How can a binder grip a surface where hydrophobic side chains lie among long, positively charged ones? This site on the NADPH-dependent 7-cyano-7-deazaguanine reductase of Acinetobacter mixes isoleucine and proline with arginine and lysine across its strands and loops.

Target sequence: MNEEEQVLKFIDPNNIVVTLKTTNNFETAELTDQRGIVYYLKRVKTKNGIRLENGNTSIHFNSGSGILKIGQGRPIKVIEVKS

Starting nanobody: EVQLVESGGGVVQPGGSLRLSCAASGFTFSDYTMSWVRQAPGKGPEWVSAIADIFGDPYYADSVKGRFTISRDNSKNTLYLQMNSLRPEDTALYYCAKDTSSGDDFPIDISSQGTLVTVSS

Predicted starting complex, target first:
Amino acid sequence: MNEEEQVLKFIDPNNIVVTLKTTNNFETAELTDQRGIVYYLKRVKTKNGIRLENGNTSIHFNSGSGILKIGQGRPIKVIEVKS
Amino acid sequence: EVQLVESGGGVVQPGGSLRLSCAASGFTFSDYTMSWVRQAPGKGPEWVSAIADIFGDPYYADSVKGRFTISRDNSKNTLYLQMNSLRPEDTALYYCAKDTSSGDDFPIDISSQGTLVTVSS
């Protein structure tokens, strides 16, 4: 398996931008929030899409749409920004 | 035109269980993340749980994780909260909410009465 870097960007209606970086096809990833805080996530089994989580922080996405939860915040809808 | 009607509250002893329901009308229920919010006497509103419109993932506040289970039935426009292992600090007026905003906003339909949960021995 190639260990090439992939970086995805997600935005919500309030212009909150997070980046999700992986080198192992999303088996693990680094999520960087708008303050620059990095969360180290691991992939979990799911029926649809890709879900990564660690504690109270998670992202679950498919086809450019997702749900993001950071820490104690509520889950929010996000959309992938294509480069 | 949006209406949310909560039910299922009551008085239980610590360790007890209750199941709350929320009947929704006036909007396309399946298009929205839905939340449970509670307000204890003398305190501000506290987000408890949400269930996403896509994927159907449930989410919980740390204070209820492992004890509460959120679910939805889109065919009945109904949101549920199964509350187990109830504690006195769970005593509050419980509301459901259509989650139409992201981040820090917390819209609650004040026209609804909520459903009261009291946990005391």

Nothing here is measured in a laboratory: structures are predicted and every outcome is a computed judgement. Numbering runs sequentially along each chain, not by an antibody scheme, and residues are the binder's unless marked as the target's. Each trial edits the parent, the best design so far.

## Trial 1

Problem: What does D53Q+D57E+Y59W+S101D do to the starting design?

Solution: It is predicted to be strongly deleterious. In the parent's CDR2 loop, Asp53 and Asp57 form salt bridges with target Lys77 and Arg51 respectively, while Tyr59 rests on target Ile67, Lys69 and Pro75. The variant cannot be placed reliably, so its contacts are unknown.

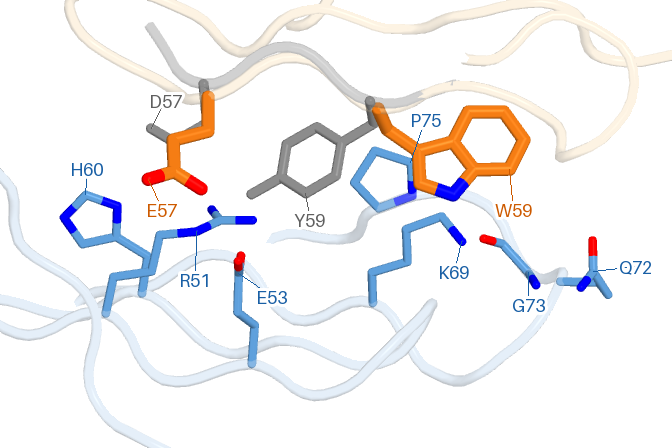
Y59W+D57E overlaid on the parent's pose near target Arg51, His60 and Pro75, with old side chains gray, new ones orange and target residues blue. Here and below, any dashes link polar atoms that lie close in one sampled model; the text goes by what most predictions agree on, which may be fewer bonds.

## Trial 2

Problem: How does D53V+S102D+D105Y fare?

Solution: It is far inferior by the score, with no dependable pose. The edits remove Asp53's charge and alter CDR3 residues that make backbone hydrogen bonds to target Asn14 and Arg74. No single edit can be blamed.

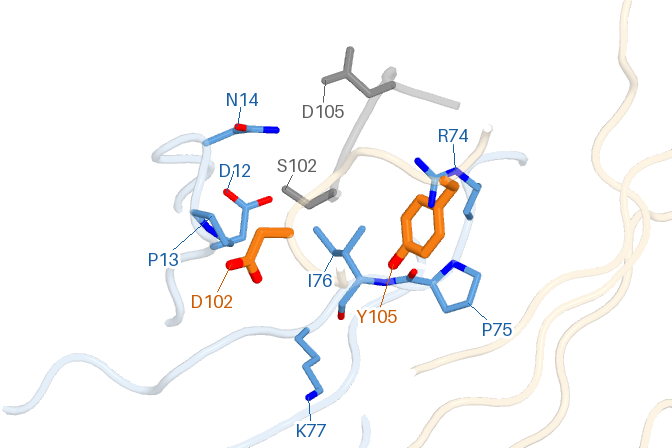
D105Y+S102D overlaid on the parent's pose near target Asn14 and Arg74.

## Trial 3

Problem: What follows from D53A+D57S+P107Q?

Solution: The set is predicted to be very harmful, leaving the pose uncertain. Alanine and serine cannot form the salt bridges to target Lys77 and Arg51, which may contribute. Pro107 has no stable contact to lose.

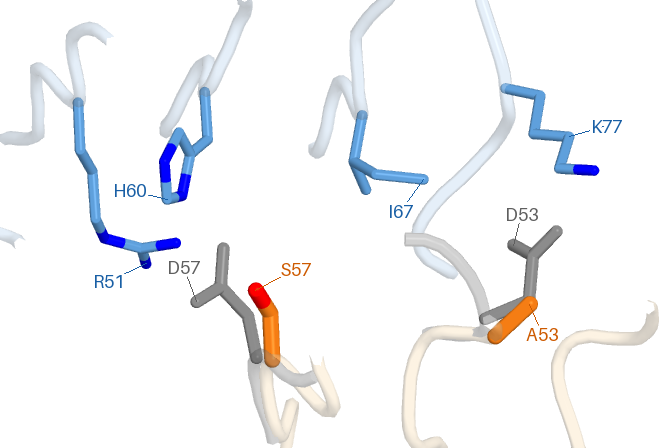
D57S+D53A overlaid on the parent's pose near target Arg51, His60 and Lys77.

## Trial 4

Problem: How does A50L+D99P+F106Y compare with the parent?

Solution: It is inferior by the score. Leu50 and Tyr106 preserve packing on target Pro75 and Arg74, but proline removes Asp99's salt bridge to that arginine. Trp47 and Phe55 also lose contact with target Lys69 and Ile67, so the cost may be shared.

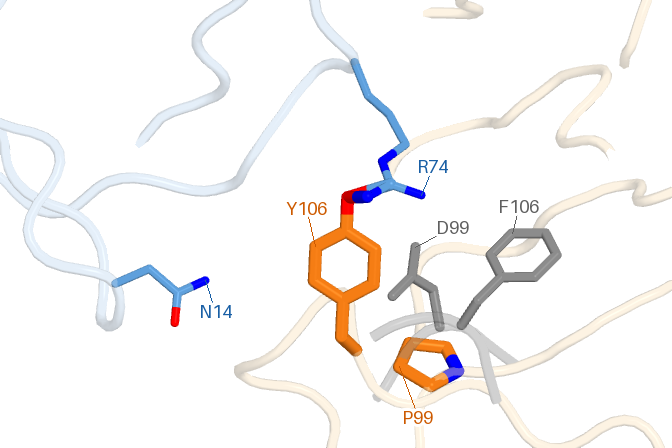
F106Y+D99P near target Asn14 and Arg74, with the parent overlaid on the variant's pose.

## Trial 5

Problem: What is the effect of I54L+Y59N+F106V?

Solution: It is predicted to be strongly deleterious, and no reliable pose emerges. Small, polar asparagine probably cannot replace the Tyr59 ring, which covers target Ile67, Lys69 and Pro75, though that edit is not isolated.

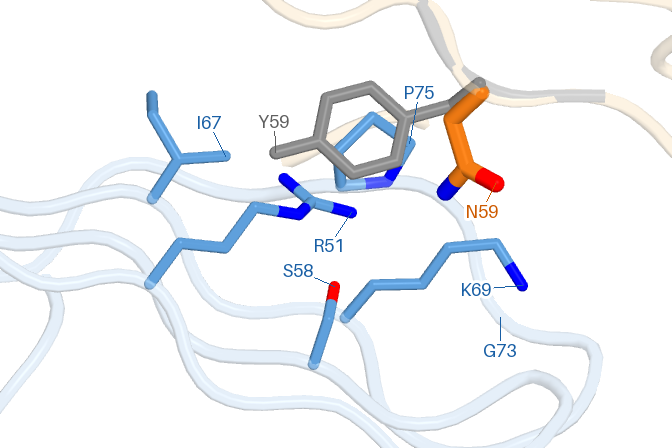
Y59N overlaid on the parent's pose near target Ile67, Lys69 and Pro75.

## Trial 6

Problem: How does I54L+T100S+S101G fare?

Solution: It is predicted to be beneficial and becomes the parent. Leu54 keeps isoleucine's place against target Ser65, Gly66 and Ile67. Previously unengaged CDR3 positions now reach target Lys77: Ser100 grazes it, and Gly101 hydrogen-bonds to it backbone to backbone. Ser102 and Gly103 gain backbone hydrogen bonds to target Arg74 and Asp12. Glycine's flexibility may help the loop settle.

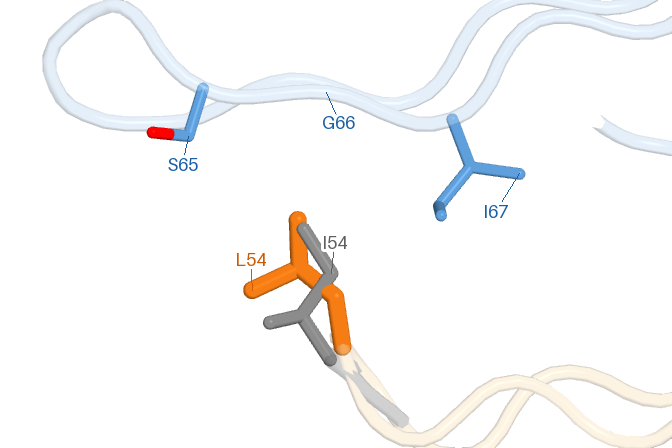
I54L beside target Ser65, Gly66 and Ile67.

## Trial 7

Problem: What does A52F+G103T+D105E do?

Solution: It is predicted to be harmful. Phe52 extends alanine's contact with target Ile67 to target Pro75, Ile76 and Lys77. Thr103 still bonds to target Asp12 and adds packing, while Glu105 keeps the backbone bond to target Arg74. Ala50 loses target Pro75, but the contacts do not readily explain the decline.

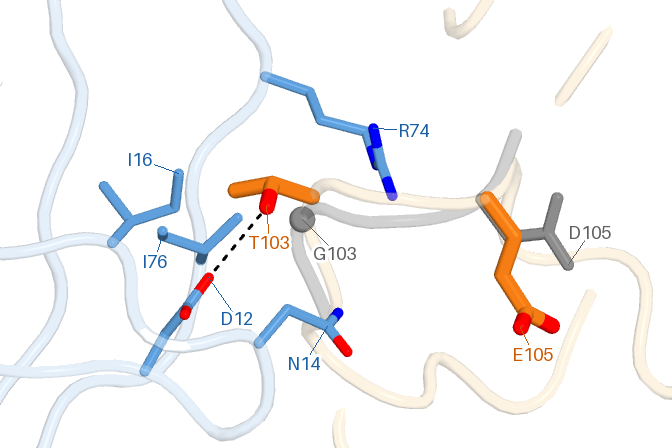
G103T+D105E near target Asp12, Arg74 and Ile76.

## Trial 8

Problem: Where does L54Y+G101N+G103K rank?

Solution: It is far inferior by the score. Tyr54 loses target Gly66, Lys103 loses the bond to target Asp12, and Asn101 replaces the backbone pairing at target Lys77 with a side-chain bond and packing. Larger residues at both glycines may distort CDR3.

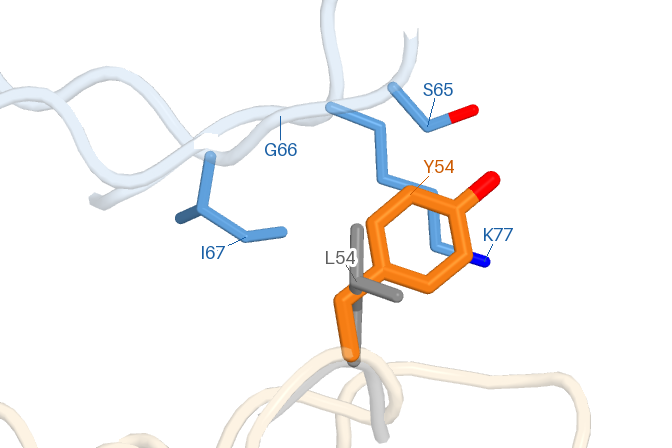
L54Y beside target Ser65, Gly66 and Ile67.

## Trial 9

Problem: What comes of D53S+L54V+D105M?

Solution: The combination is predicted to be very harmful, with no trustworthy pose. It removes acids near target Lys77 and Arg74 and shortens the side chain lying against target Ser65 to Ile67. Which change matters is unresolved.

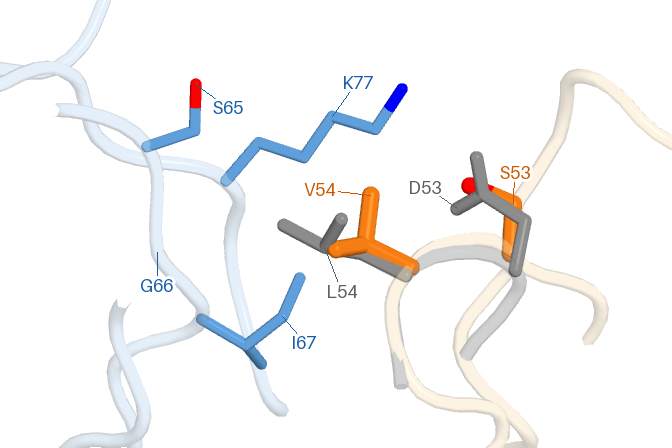
L54V+D53S near target Ser65, Ile67 and Lys77.

## Trial 10

Problem: How does A52F+D53V+G56D+D104Y compare?

Solution: It is superior by the score and is carried forward. Phe52 again reaches beyond target Ile67 to target Pro75, Ile76 and Lys77. Val53 gives up the salt bridge to that lysine, so the bridge is dispensable here. Asp56 makes no stable contact, and Tyr104 keeps packing on target Asn14. Burying the Phe52 ring plausibly helps, but trial 7 shows that it is no guarantee.

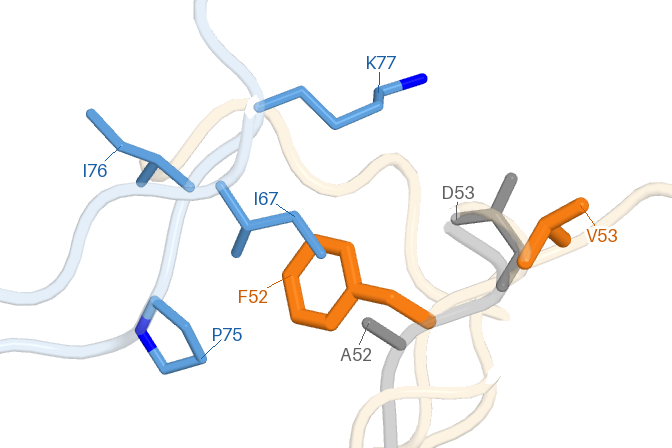
A52F+D53V near target Ile67, Pro75, Ile76 and Lys77.

## Trial 11

Problem: What is the effect of F52V+L54I+G103Y+F106I?

Solution: It is predicted to be strongly deleterious. Val52 no longer reaches target Ile76 or Lys77, and Ile54 and Ile106 only brush the target. Tyr103 packs against target Lys77 while Gly101 loses its backbone bond there. Thinner packing and the lost pairing probably both matter.

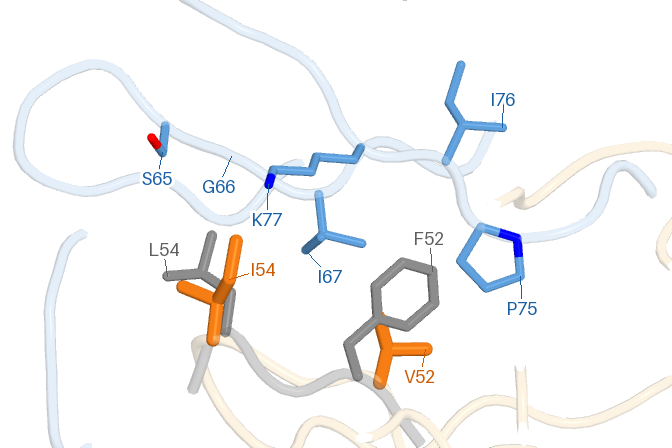
F52V+L54I near target Ile67, Pro75 and Lys77.

## Trial 12

Problem: How does D57F+Y59K+G101K+F106L fare?

Solution: It is far inferior by the score and cannot be placed confidently. Phenylalanine cannot reproduce Asp57's bonds to target Arg51 and His60, and the new lysines may be repelled by target Lys69 and Lys77.

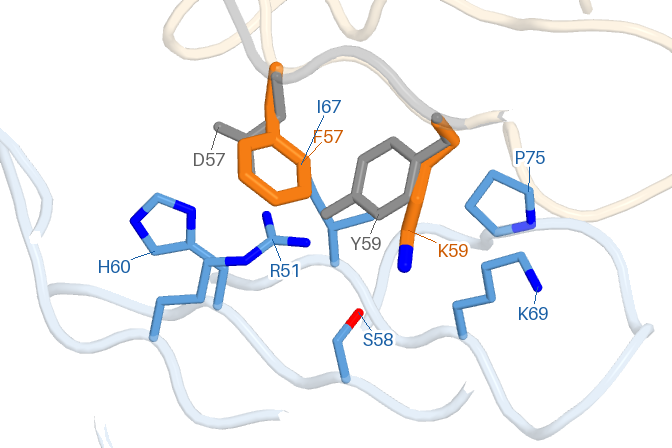
Y59K+D57F overlaid on the parent's pose near target Arg51, His60 and Lys69.

## Trial 13

Problem: What does F52Y+D57E+Y59R+G101K do?

Solution: It is predicted to be very harmful, and its pose is uncertain. Keeping an acid at position 57 does not rescue this set. Glutamate may be too long, while replacing Tyr59 and Gly101 again brings positive charge toward target lysines.

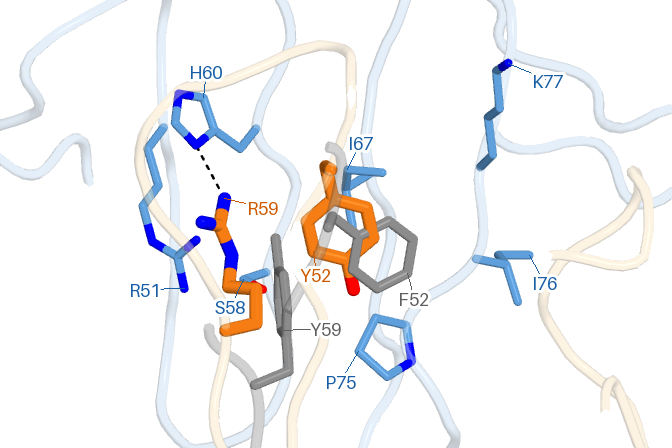
Y59R+F52Y near target Arg51, Ile67 and Pro75.

## Trial 14

Problem: What follows from D57L+Y59I+D99Y+S102D?

Solution: The edits are predicted to be strongly deleterious, giving no reliable pose. Asp99 and Ser102 touch the target only lightly in this parent, so losing Asp57's salt bridge and Tyr59's ring seems the likelier cause.

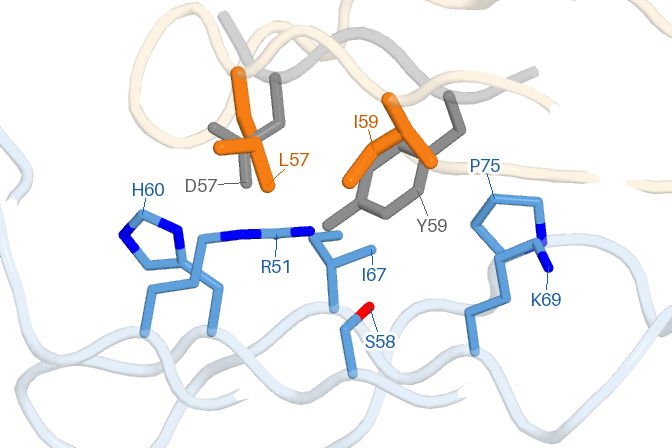
Y59I+D57L near target Arg51, His60 and Ile67.

## Trial 15

Problem: Where does F55S+G103L+F106W rank?

Solution: It is far inferior by the score, with its placement unresolved. The parent's Phe55 lies against target Asn48, His60, Phe61 and Asn62, a surface serine probably cannot cover. Extra bulk near target Arg74 may also interfere.

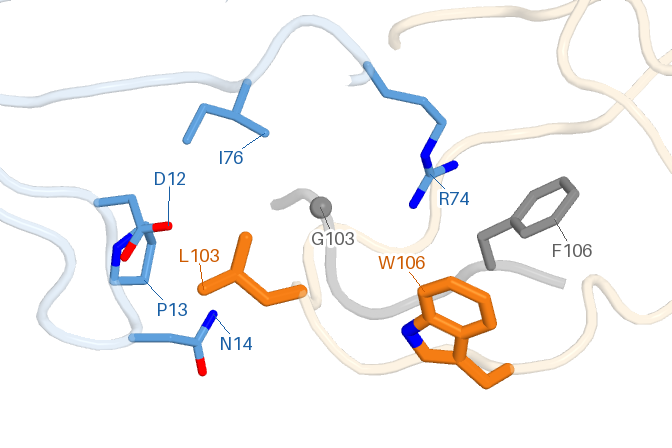
G103L+F106W overlaid on the parent's pose near target Arg74 and Ile76.

## Trial 16

Problem: What comes of L54T+F55N+F106L+I108Y?

Solution: This set is predicted to be very harmful and yields no dependable pose. Leu54 and Phe55 pack on target strands around Ile67 and His60. Making both smaller and polar plausibly sacrifices that packing, although the CDR3 edits may contribute.

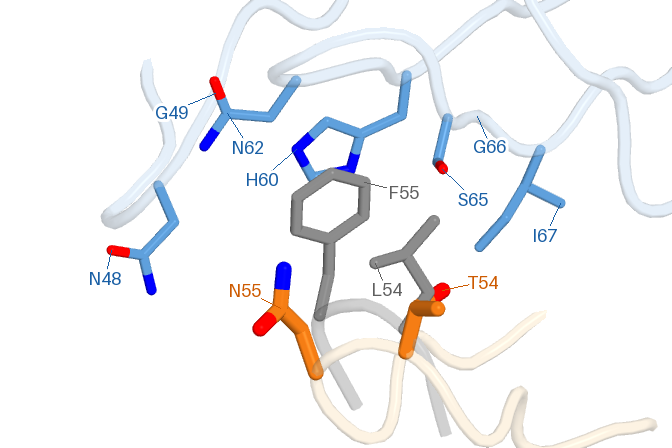
F55N+L54T overlaid on the parent's pose near target His60, Asn62 and Ile67.

## Trial 17

Problem: How does T33V+G103T+F106V fare?

Solution: It is predicted to be helpful and becomes the parent. Val33 in CDR1 newly grazes target Lys77, Thr103 touches the target as lightly as glycine, and Val106 retains little of phenylalanine's packing on target Arg74. The gain may be indirect: Ser102 now rests on target Pro13, and Tyr104 leaves target Asn14 to hydrogen-bond with target Asp12 and cover target Ile76.

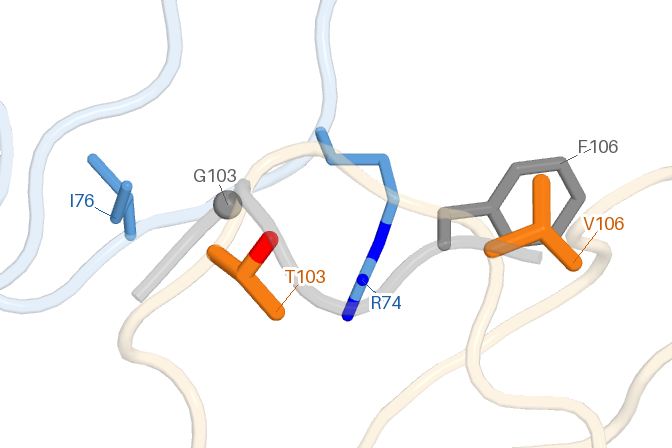
G103T+F106V beside target Arg74 and Ile76.

## Trial 18

Problem: What is the effect of D56G+S102Y+D105Y?

Solution: It is predicted to be deleterious. Position 56 stays unengaged, Tyr102 adds packing on target Lys77, and Tyr105 keeps the backbone bond to target Arg74. Tyr104, however, loses its bond to target Asp12. That loss, or removing acids near a basic surface, may outweigh the added packing.

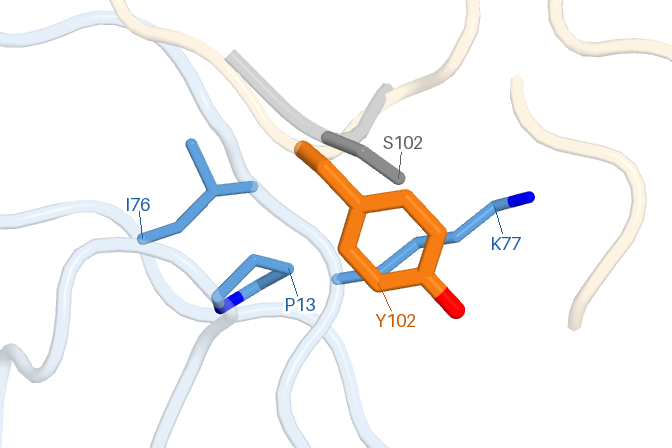
S102Y near target Pro13, Ile76 and Lys77.

## Trial 19

Problem: How does F52M+D57L+Y104F+P107D compare?

Solution: It is far inferior by the score. Met52 loses target Pro75 and Ile76, Leu57 packs on target His60 without aspartate's polar bonds, and Phe104, lacking the hydroxyl, loses target Asp12 and Ile76. The backbone bonds from Ser100 and Gly101 to target Lys77 also disappear. These losses probably add up.

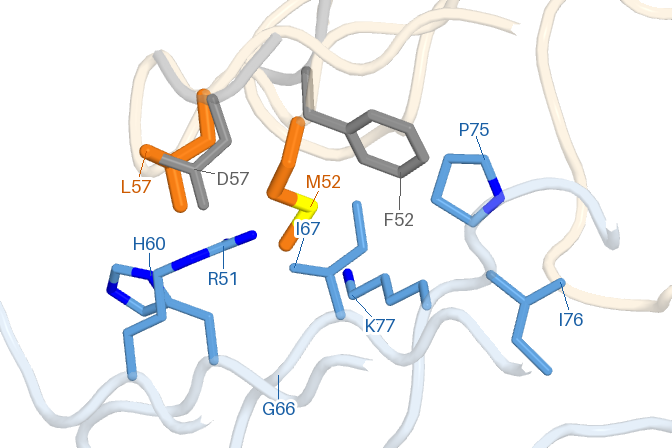
F52M+D57L near target Arg51, His60, Ile67 and Pro75.

## What this target wants

The best design comes from trial 17 and carries T33V+A52F+D53V+I54L+G56D+T100S+S101G+G103T+D104Y+F106V. It is far superior to the start by the score, with a confidently predicted interface.

Final sequence: EVQLVESGGGVVQPGGSLRLSCAASGFTFSDYVMSWVRQAPGKGPEWVSAIFVLFDDPYYADSVKGRFTISRDNSKNTLYLQMNSLRPEDTALYYCAKDSGSTYDVPIDISSQGTLVTVSS

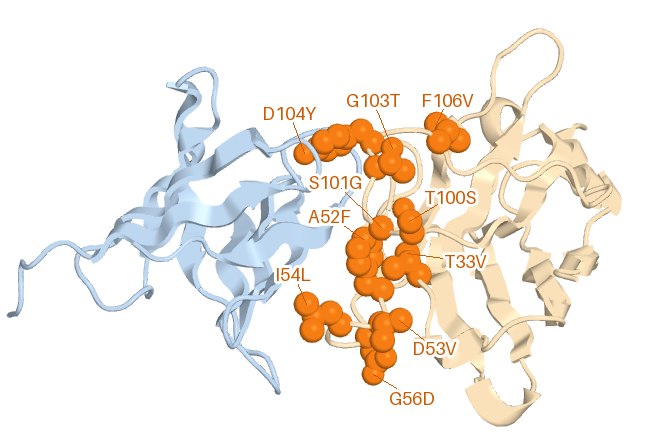
The final complex, with the target pale blue, the binder pale orange and side chains that differ from the start as orange spheres.

The predictions favor a broad hydrophobic and aromatic CDR2 face: Phe52, Leu54 and Tyr59 around target Ile67 and Pro75, and Phe55 against target His60 to Asn62. Beside it, they favor a short acid, Asp57, paired with target Arg51 and His60.

In CDR3, they favor small residues at 100 and 101 whose backbones reach target Lys77, and tyrosine at 104 to meet target Asp12 and Ile76. Asp99's charge and the backbone of position 105 hold target Arg74.

Since edits always come in groups, these preferences are inferences. They argue against replacing Asp57 or Tyr59, making Phe55 small and polar, enlarging Gly101, or adding positive charge near this basic surface. Extra packing alone does not ensure a better prediction.